# A minibinder on the strands and loops of a DUF1934 protein

The binder covers a surface of β-strands and connecting loops on a DUF1934 domain-containing protein from Bacillaceae, where aromatic side chains and methionines lie alongside charged residues. All structures and binding outcomes here are computed, not measured.

Target sequence: MRQTKIPVWIEMNTAITEEDDTEYTTLKAAGTYSANGGLTVVNFTEESEEVGETKTLITITGDKVSIKRSGGFEMKQVFIKNQPTENVYRHPYGTMHMETSTHAMTFSPLTTGSPAELTISYTVTLNQAQSRRHALTLRVQEESNG

Starting binder, 90 residues: LEIDGYEVKIKRPGKPDKIISEKDLTESEKKLLKVVGKQAIKVLKKIKNPEAVIIPFLKQDIKGAFLHAEDLDTGERQLFIFNDKGKLIN

Co-folded model of the target and the binder:
Amino acid sequence: MRQTKIPVWIEMNTAITEEDDTEYTTLKAAGTYSANGGLTVVNFTEESEEVGETKTLITITGDKVSIKRSGGFEMKQVFIKNQPTENVYRHPYGTMHMETSTHAMTFSPLTTGSPAELTISYTVTLNQAQSRRHALTLRVQEESNG
Amino acid sequence: LEIDGYEVKIKRPGKPDKIISEKDLTESEKKLLKVVGKQAIKVLKKIKNPEAVIIPFLKQDIKGAFLHAEDLDTGERQLFIFNDKGKLIN
Repeated sequence: MRQTKIPVWIEMNTAITEEDDTEYTTLKAAGTYSANGGLTVVNFTEESEEVGETKTLITITGDKVSIKRSGGFEMKQVFIKNQPTENVYRHPYGTMHMETSTHAMTFSPLTTGSPAELTISYTVTLNQAQSRRHALTLRVQEESNG
Repeated sequence: LEIDGYEVKIKRPGKPDKIISEKDLTESEKKLLKVVGKQAIKVLKKIKNPEAVIIPFLKQDIKGAFLHAEDLDTGERQLFIFNDKGKLIN
């Protein structure tokens, strides 16, 4: 696969709701964007005091999205609309399995003058005991929009 | 960190060799450990001579903590997973 990587600015907003309580997070990072043959790939790295360095790979094909995170832990999450999928978190001390139910998913690719945007609405359930509803928006903007 | 007479070491996912002192904990970590710590003691009481490490996970779809416990007499290792409400989920 031949890829031309475009330097981009990433903004990822997440709203996570449990019962009536909603937590919002925002991530801003520099990364790369490529698209070829119906496959879009977004890469970025984030740093936090609590987790350390985390590298994130997002792949987007047709009706499927995959988010893979690596660093001090490994996590893979797959999104397919109206289809339950497994979310796996791997840490040296143990592995945790979760189920993701994707309710809505849209993607607009990066074009001249327009940022890319990925929106995913989903629920994550842990051992059928704890469920949280997520609204994720990823915006990808070319660093030089000249 | 000491909870009800048990010493529980705190580690972060990205720094496996560093034990985090209580003063260096973030507010999110303190909030989580306050809830999970009480529940961690309940499982540690069942281990004869425990050495315990707790690892918060705060940037995942589900927040919680791993508690890794080793019985120093037998070498037996156990993993406990708590959610952010303190419920044992494994």

Each variant is built from, and compared with, the best design so far, called the parent.

## The acidic loop and neighbouring strands

Two substitutions are made to the binder: arginine 12 to histidine and proline 13 to alanine. In this loop, Arg12 lies against target Glu49 and Glu50, and Pro13 against target His91. The predicted outcome for binding is essentially no change, so the parent stays. Both new residues hydrogen-bond to the target backbone, perhaps offsetting bonds lost by binder Gly14 and Thr26.

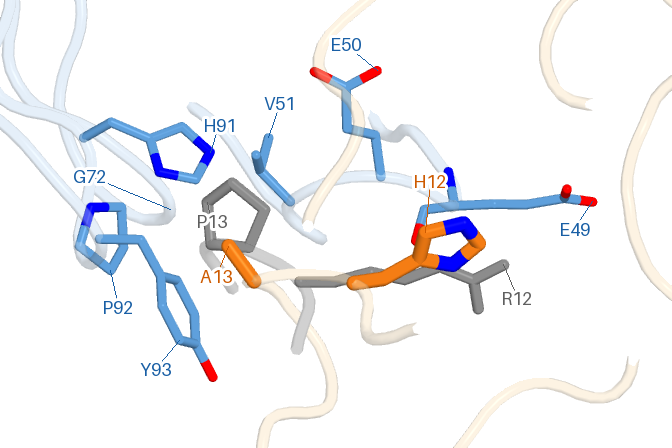
Arginine 12 to histidine and proline 13 to alanine, old side chains gray and new orange, with target Glu49, Glu50 and His91 in blue. Dashes in these pictures mark polar contacts in a single prediction; the description keeps to bonds found in a majority of the models.

Helical Glu29 touches target Glu50, and strand residue Leu79 touches target Tyr93. If glutamate 29 to isoleucine and leucine 79 to phenylalanine go ahead, the parent is predicted to remain the better binder. The variant cannot be placed reliably on the target, so contacts offer no explanation.

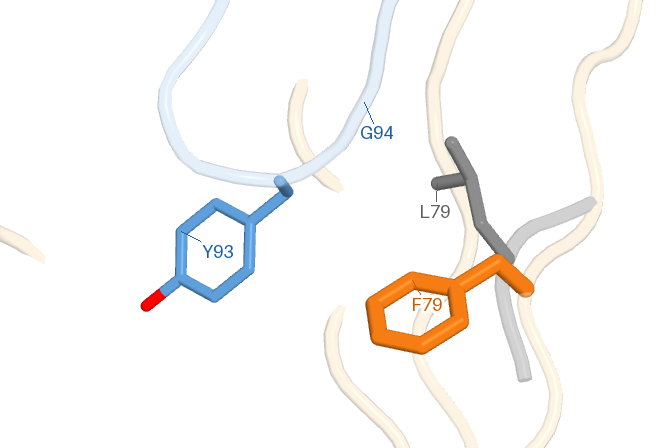
Leucine 79 to phenylalanine, with target Tyr93 and Gly94.

The next variant combines glycine 14 to serine, lysine 15 to aspartate, serine 28 to lysine and glutamine 60 to proline. Gly14 shares a backbone hydrogen bond with target Val51, Ser28 grazes target Glu50, and the others make no lasting contact. The binder ends up with better predicted binding and becomes the parent. Ser14 loses the bond, but Lys28 settles against target Glu50 and Pro60 against target Thr25. Complementary charge and a stiffer loop may both help.

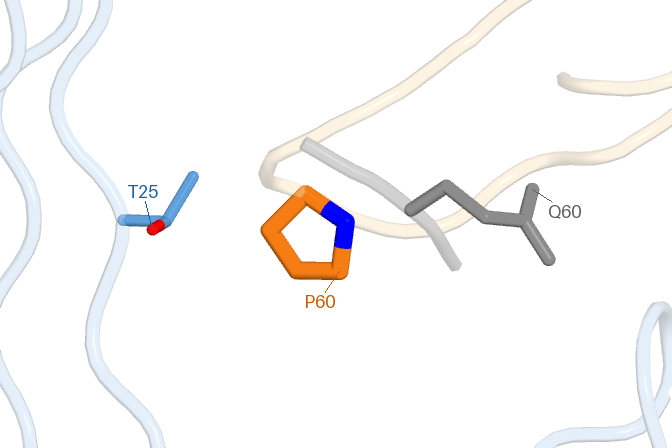
Glutamine 60 to proline beside target Thr25, with the old binder laid onto the new pose.

One binder strand takes two substitutions: phenylalanine 57 to isoleucine and lysine 59 to leucine. Phe57 touches target Tyr89 and Met96, while Lys59 pairs with target Glu46 and lies against Val51 and Phe73. The predicted outcome is an improvement, and both carry forward. Ile57 keeps target Tyr89, which Leu59 also reaches while giving up the salt bridge. These largely nonpolar surroundings probably suit leucine better than a charge.

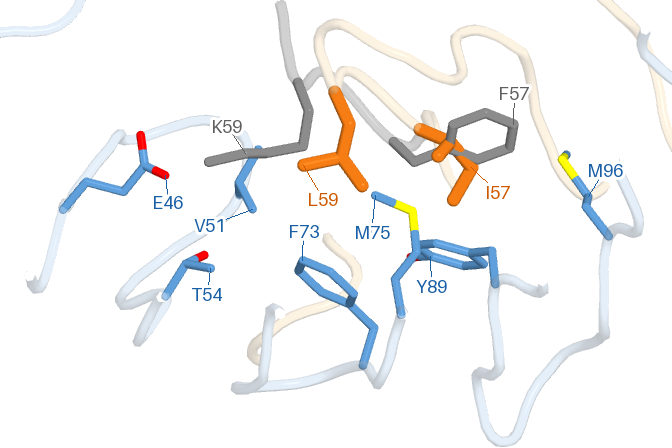
Phenylalanine 57 to isoleucine and lysine 59 to leucine, with target Glu46, Phe73 and Tyr89.

## The rim and the supporting fold

Binder loop residue Asp84 bonds to target Gln130 and Arg132, though close to the like-charged Glu18, and Ile89 rests on target Leu126 and Asn127. With aspartate 84 to isoleucine and isoleucine 89 to threonine, the parent is expected to stay the better binder. Ile84 makes neither bond, and Thr89 keeps a backbone bond to target Asn127 but no longer nestles against it. The missing salt bridge may outweigh the relieved repulsion.

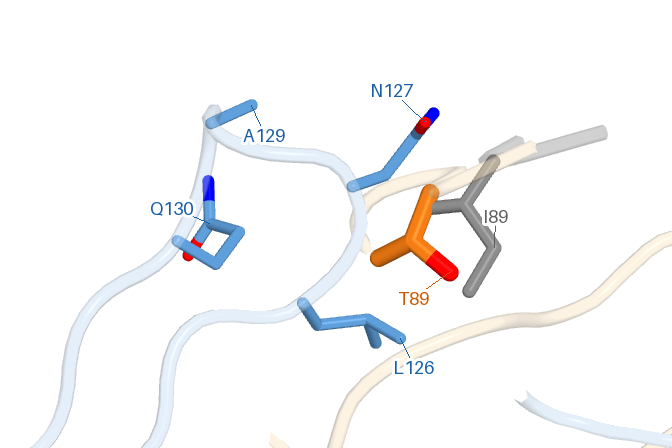
Isoleucine 89 to threonine, with target Leu126 and Asn127.

As for serine 21 to proline and glycine 37 to alanine, at positions without steady target contact, the binder ends up with better predicted binding and becomes the parent. Neither new residue engages the target, so direct contacts do not explain this. Proline may stiffen its loop, and alanine may steady the helix.

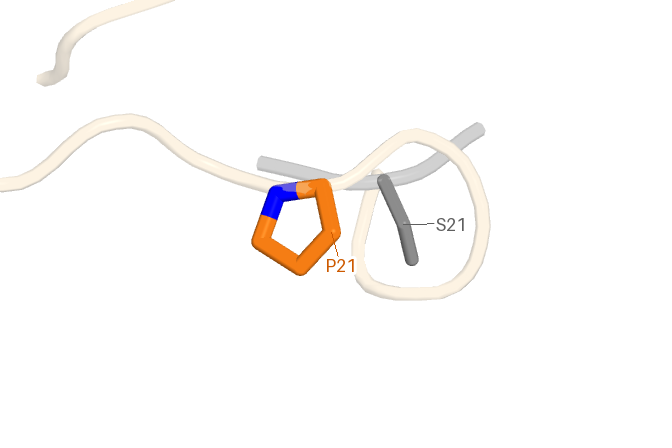
Serine 21 to proline, with no target residue near enough to draw.

The binder next receives isoleucine 62 to valine and lysine 85 to proline. Ile62, on a strand, touches target Met75 and Met98, and Lys85, in a loop, pairs with target Glu18. The predicted outcome is a large decline. Val62 retains both methionines, whereas Pro85 loses the salt bridge. That loss or a constrained backbone may be responsible, although valine could contribute.

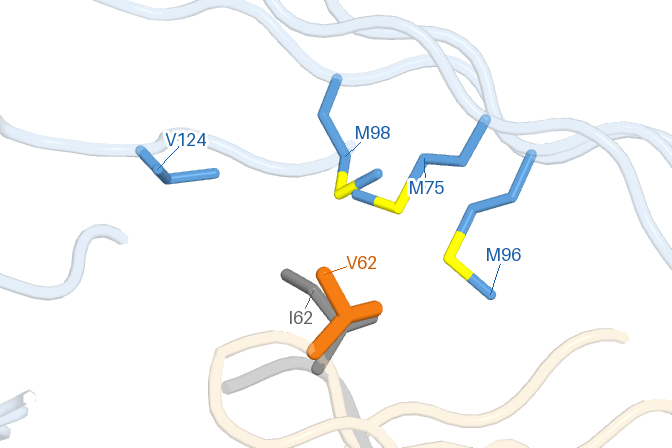
Isoleucine 62 to valine, with target Met75 and Met98.

Helical Ile41 has no regular target partner, while Lys85 sits near target Arg132 as it pairs with Glu18. If isoleucine 41 to proline and lysine 85 to arginine go ahead, the parent is predicted to be outperformed, so both are kept. Arg85 has the same charged neighbours, and Pro41 stays off the target. Arginine may pair more favorably with glutamate, but the contacts leave the cause open.

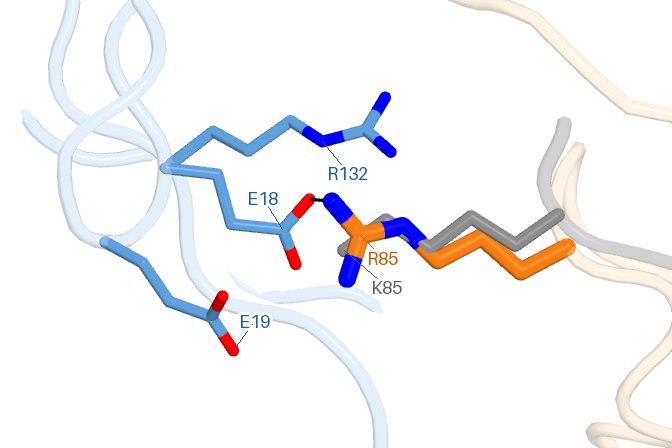
Lysine 85 to arginine, with target Glu18 and Arg132.

## The aromatic patch and its borders

Another variant combines lysine 28 to leucine, isoleucine 57 to methionine, leucine 59 to phenylalanine and phenylalanine 66 to tyrosine. Lys28 touches target Glu50, Ile57 and Leu59 share target Tyr89, and strand residue Phe66 spans target Tyr89, His91 and Tyr93 through Met96. The binder ends up with worse predicted binding. Tyr66 hydrogen-bonds to the backbone of target Gly94 but covers less of the patch, suggesting that its hydroxyl displaces the ring.

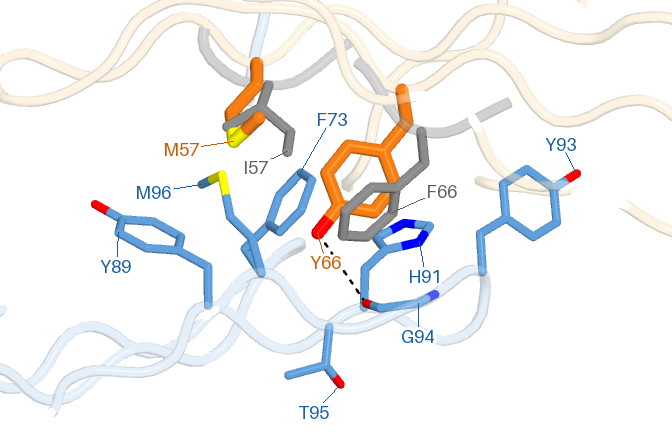
Phenylalanine 66 to tyrosine and isoleucine 57 to methionine, with target Phe73, Gly94 and Met96.

Four substitutions are made: aspartate 24 to asparagine, leucine 59 to tyrosine, leucine 79 to alanine and isoleucine 81 to tryptophan. Asp24 grazes target Glu49, Leu59 meets target Val51, Phe73 and Tyr89, and Leu79 and Ile81 touch target Gly94 and Met96, respectively. The predicted outcome is a steep decline. Tyr59 and Trp81 both contact target Phe73, while binder Ile57 loses its partners and Ala79 scarcely reaches the target. The larger rings may disrupt a close fit.

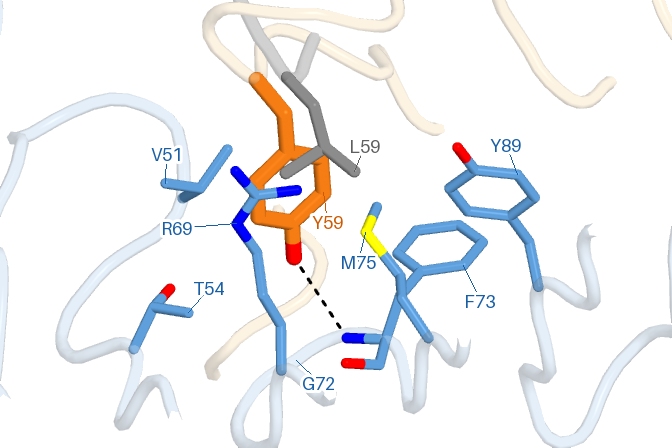
Leucine 59 to tyrosine, with target Val51, Phe73 and Met75.

Binder Arg12 now forms a salt bridge with target Glu49, and His68 leans on target Tyr93. With arginine 12 to alanine and histidine 68 to arginine, the parent is predicted to be by far the better binder. Arg68 adds a hydrogen bond to that tyrosine, but Ala12 leaves the acidic loop. Histidine 12 stays in touch in the earlier, tolerated variant, so contact may matter more than charge here.

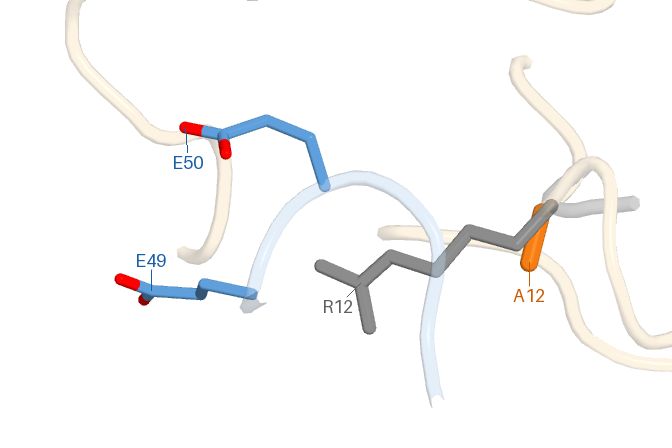
Arginine 12 to alanine, with target Glu49 and Glu50.

As for proline 60 to glutamine and phenylalanine 66 to tryptophan, which replace residues on target Thr25 and the aromatic patch, predicted binding ends up worse. Gln60 hydrogen-bonds to target Met12, Thr14 and Thr25, while Trp66 gains target Phe73 but loses Tyr89 and Tyr93. The new bonds apparently cannot compensate for a looser loop or an oversized ring.

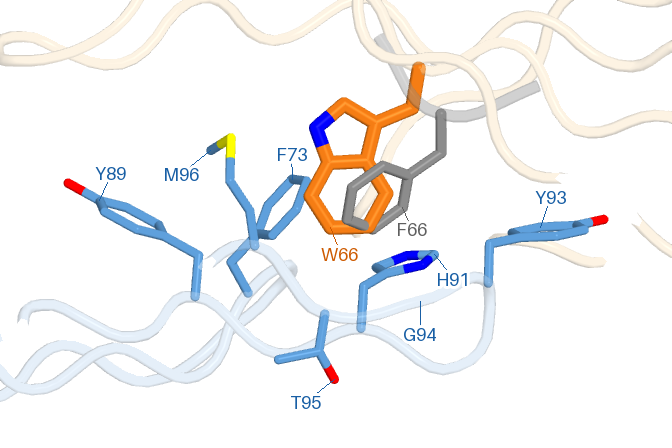
Phenylalanine 66 to tryptophan, with target Phe73, Tyr89 and Tyr93.

The binder takes valine 53 to threonine, leucine 59 to tyrosine, phenylalanine 66 to aspartate and isoleucine 81 to methionine. On the target, these strand residues cover Tyr93, the Phe73 area, the aromatic patch and Met96, respectively. The predicted outcome is a large decline. Asp66 holds only target His91, Thr53 loses contact, and Tyr59 leaves target Val51 and Tyr89. Reduced nonpolar coverage is a likely cause.

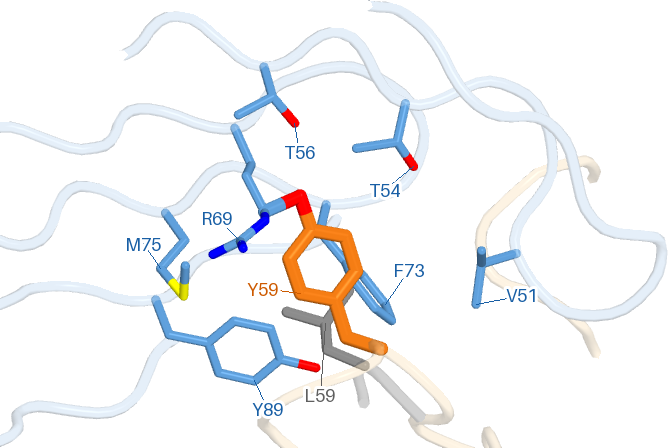
Leucine 59 to tyrosine, with target Thr54, Phe73 and Met75.

Binder loop residue Asp61 pairs with target Arg69, and Phe66 lies across the patch. If aspartate 61 to asparagine and phenylalanine 66 to alanine go ahead, the parent is expected to bind far better than the variant. Both replacements only brush the target, so the lost charge pair and the missing ring probably each cost something.

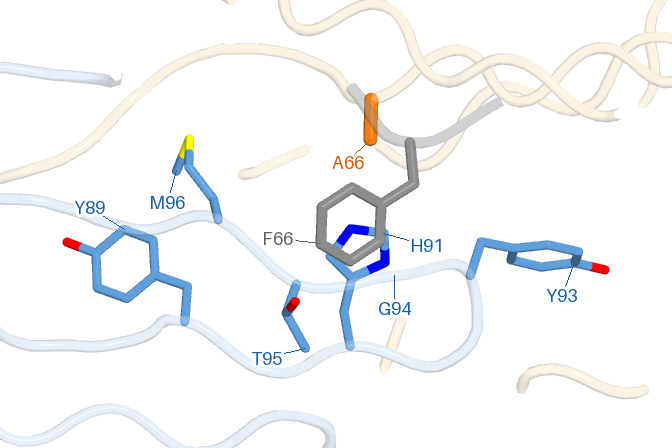
Phenylalanine 66 to alanine, with target Tyr89, His91 and Met96.

When phenylalanine 66 to alanine comes with histidine 68 to leucine, replacing rings that both touch target Tyr93, predicted binding ends up far worse. Leu68 keeps that contact, but Ala66 has no steady partner. Binder Asp61 is retained this time, which strengthens the inference that the phenyl ring matters.

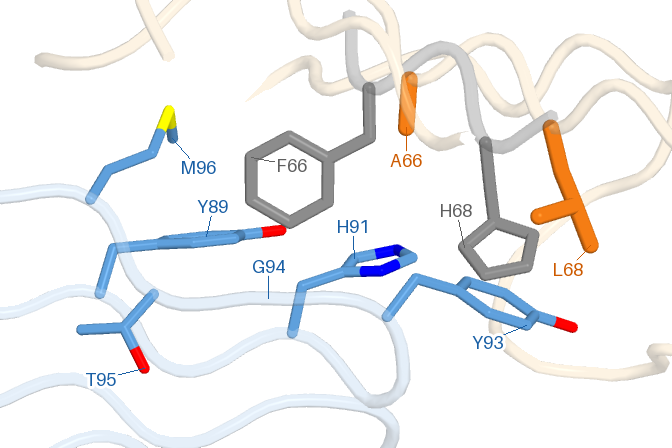
Phenylalanine 66 to alanine and histidine 68 to leucine, with target His91 and Tyr93.

Two residues that share target Tyr89 are changed: leucine 59 to glycine and phenylalanine 66 to glutamate. The predicted outcome is a sharp decline. Gly59 loses touch with the target, and Glu66 keeps only target Met96 and His91, hydrogen-bonding to the latter. The pair plausibly leaves a gap and puts charge on a mostly nonpolar surface.

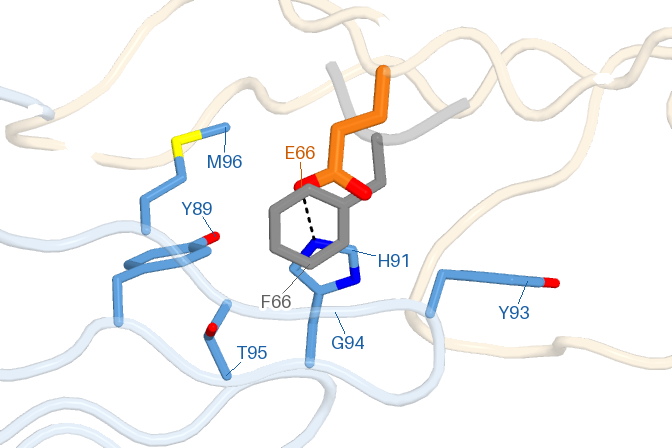
Phenylalanine 66 to glutamate, with target His91 and Met96.

## The whole interface

The best design is the parent formed by adding Pro41 and Arg85. It also carries Ser14, Asp15, Pro21, Lys28, Ala37, Ile57, Leu59 and Pro60. Its interface is confidently modelled, and its predicted binding is far better than that of the starting binder.

Final sequence: LEIDGYEVKIKRPSDPDKIIPEKDLTEKEKKLLKVVAKQAPKVLKKIKNPEAVIIPILLPDIKGAFLHAEDLDTGERQLFIFNDRGKLIN

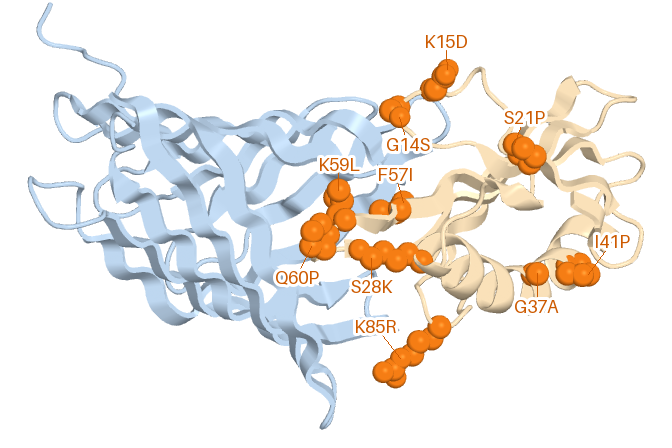
The final complex, target pale blue and binder pale orange, with side chains that differ from the start as orange spheres.

No substitution is tested alone, so preferences at single positions are inferences. At the centre, the predictions favor phenylalanine at binder position 66 across the target's aromatic patch, surrounded by aliphatic side chains at 57, 59, 62 and 81. At the rim they favor complementary charges: binder Arg12 and Lys28 at target Glu49 and Glu50, Asp61 at target Arg69, Asp84 at target Arg132, and Arg85 at target Glu18. Binder Pro21, Ala37 and Pro60 may help hold the fold in shape.

The predictions disfavor small or acidic residues at binder position 66 and, less severely, tyrosine or tryptophan there. They also argue against aromatic rings or glycine at 59, and against replacing the charged residues at 12, 84 and 85 with nonpolar ones. In these models, new hydrogen bonds do not make up for a poorer fit on the central patch.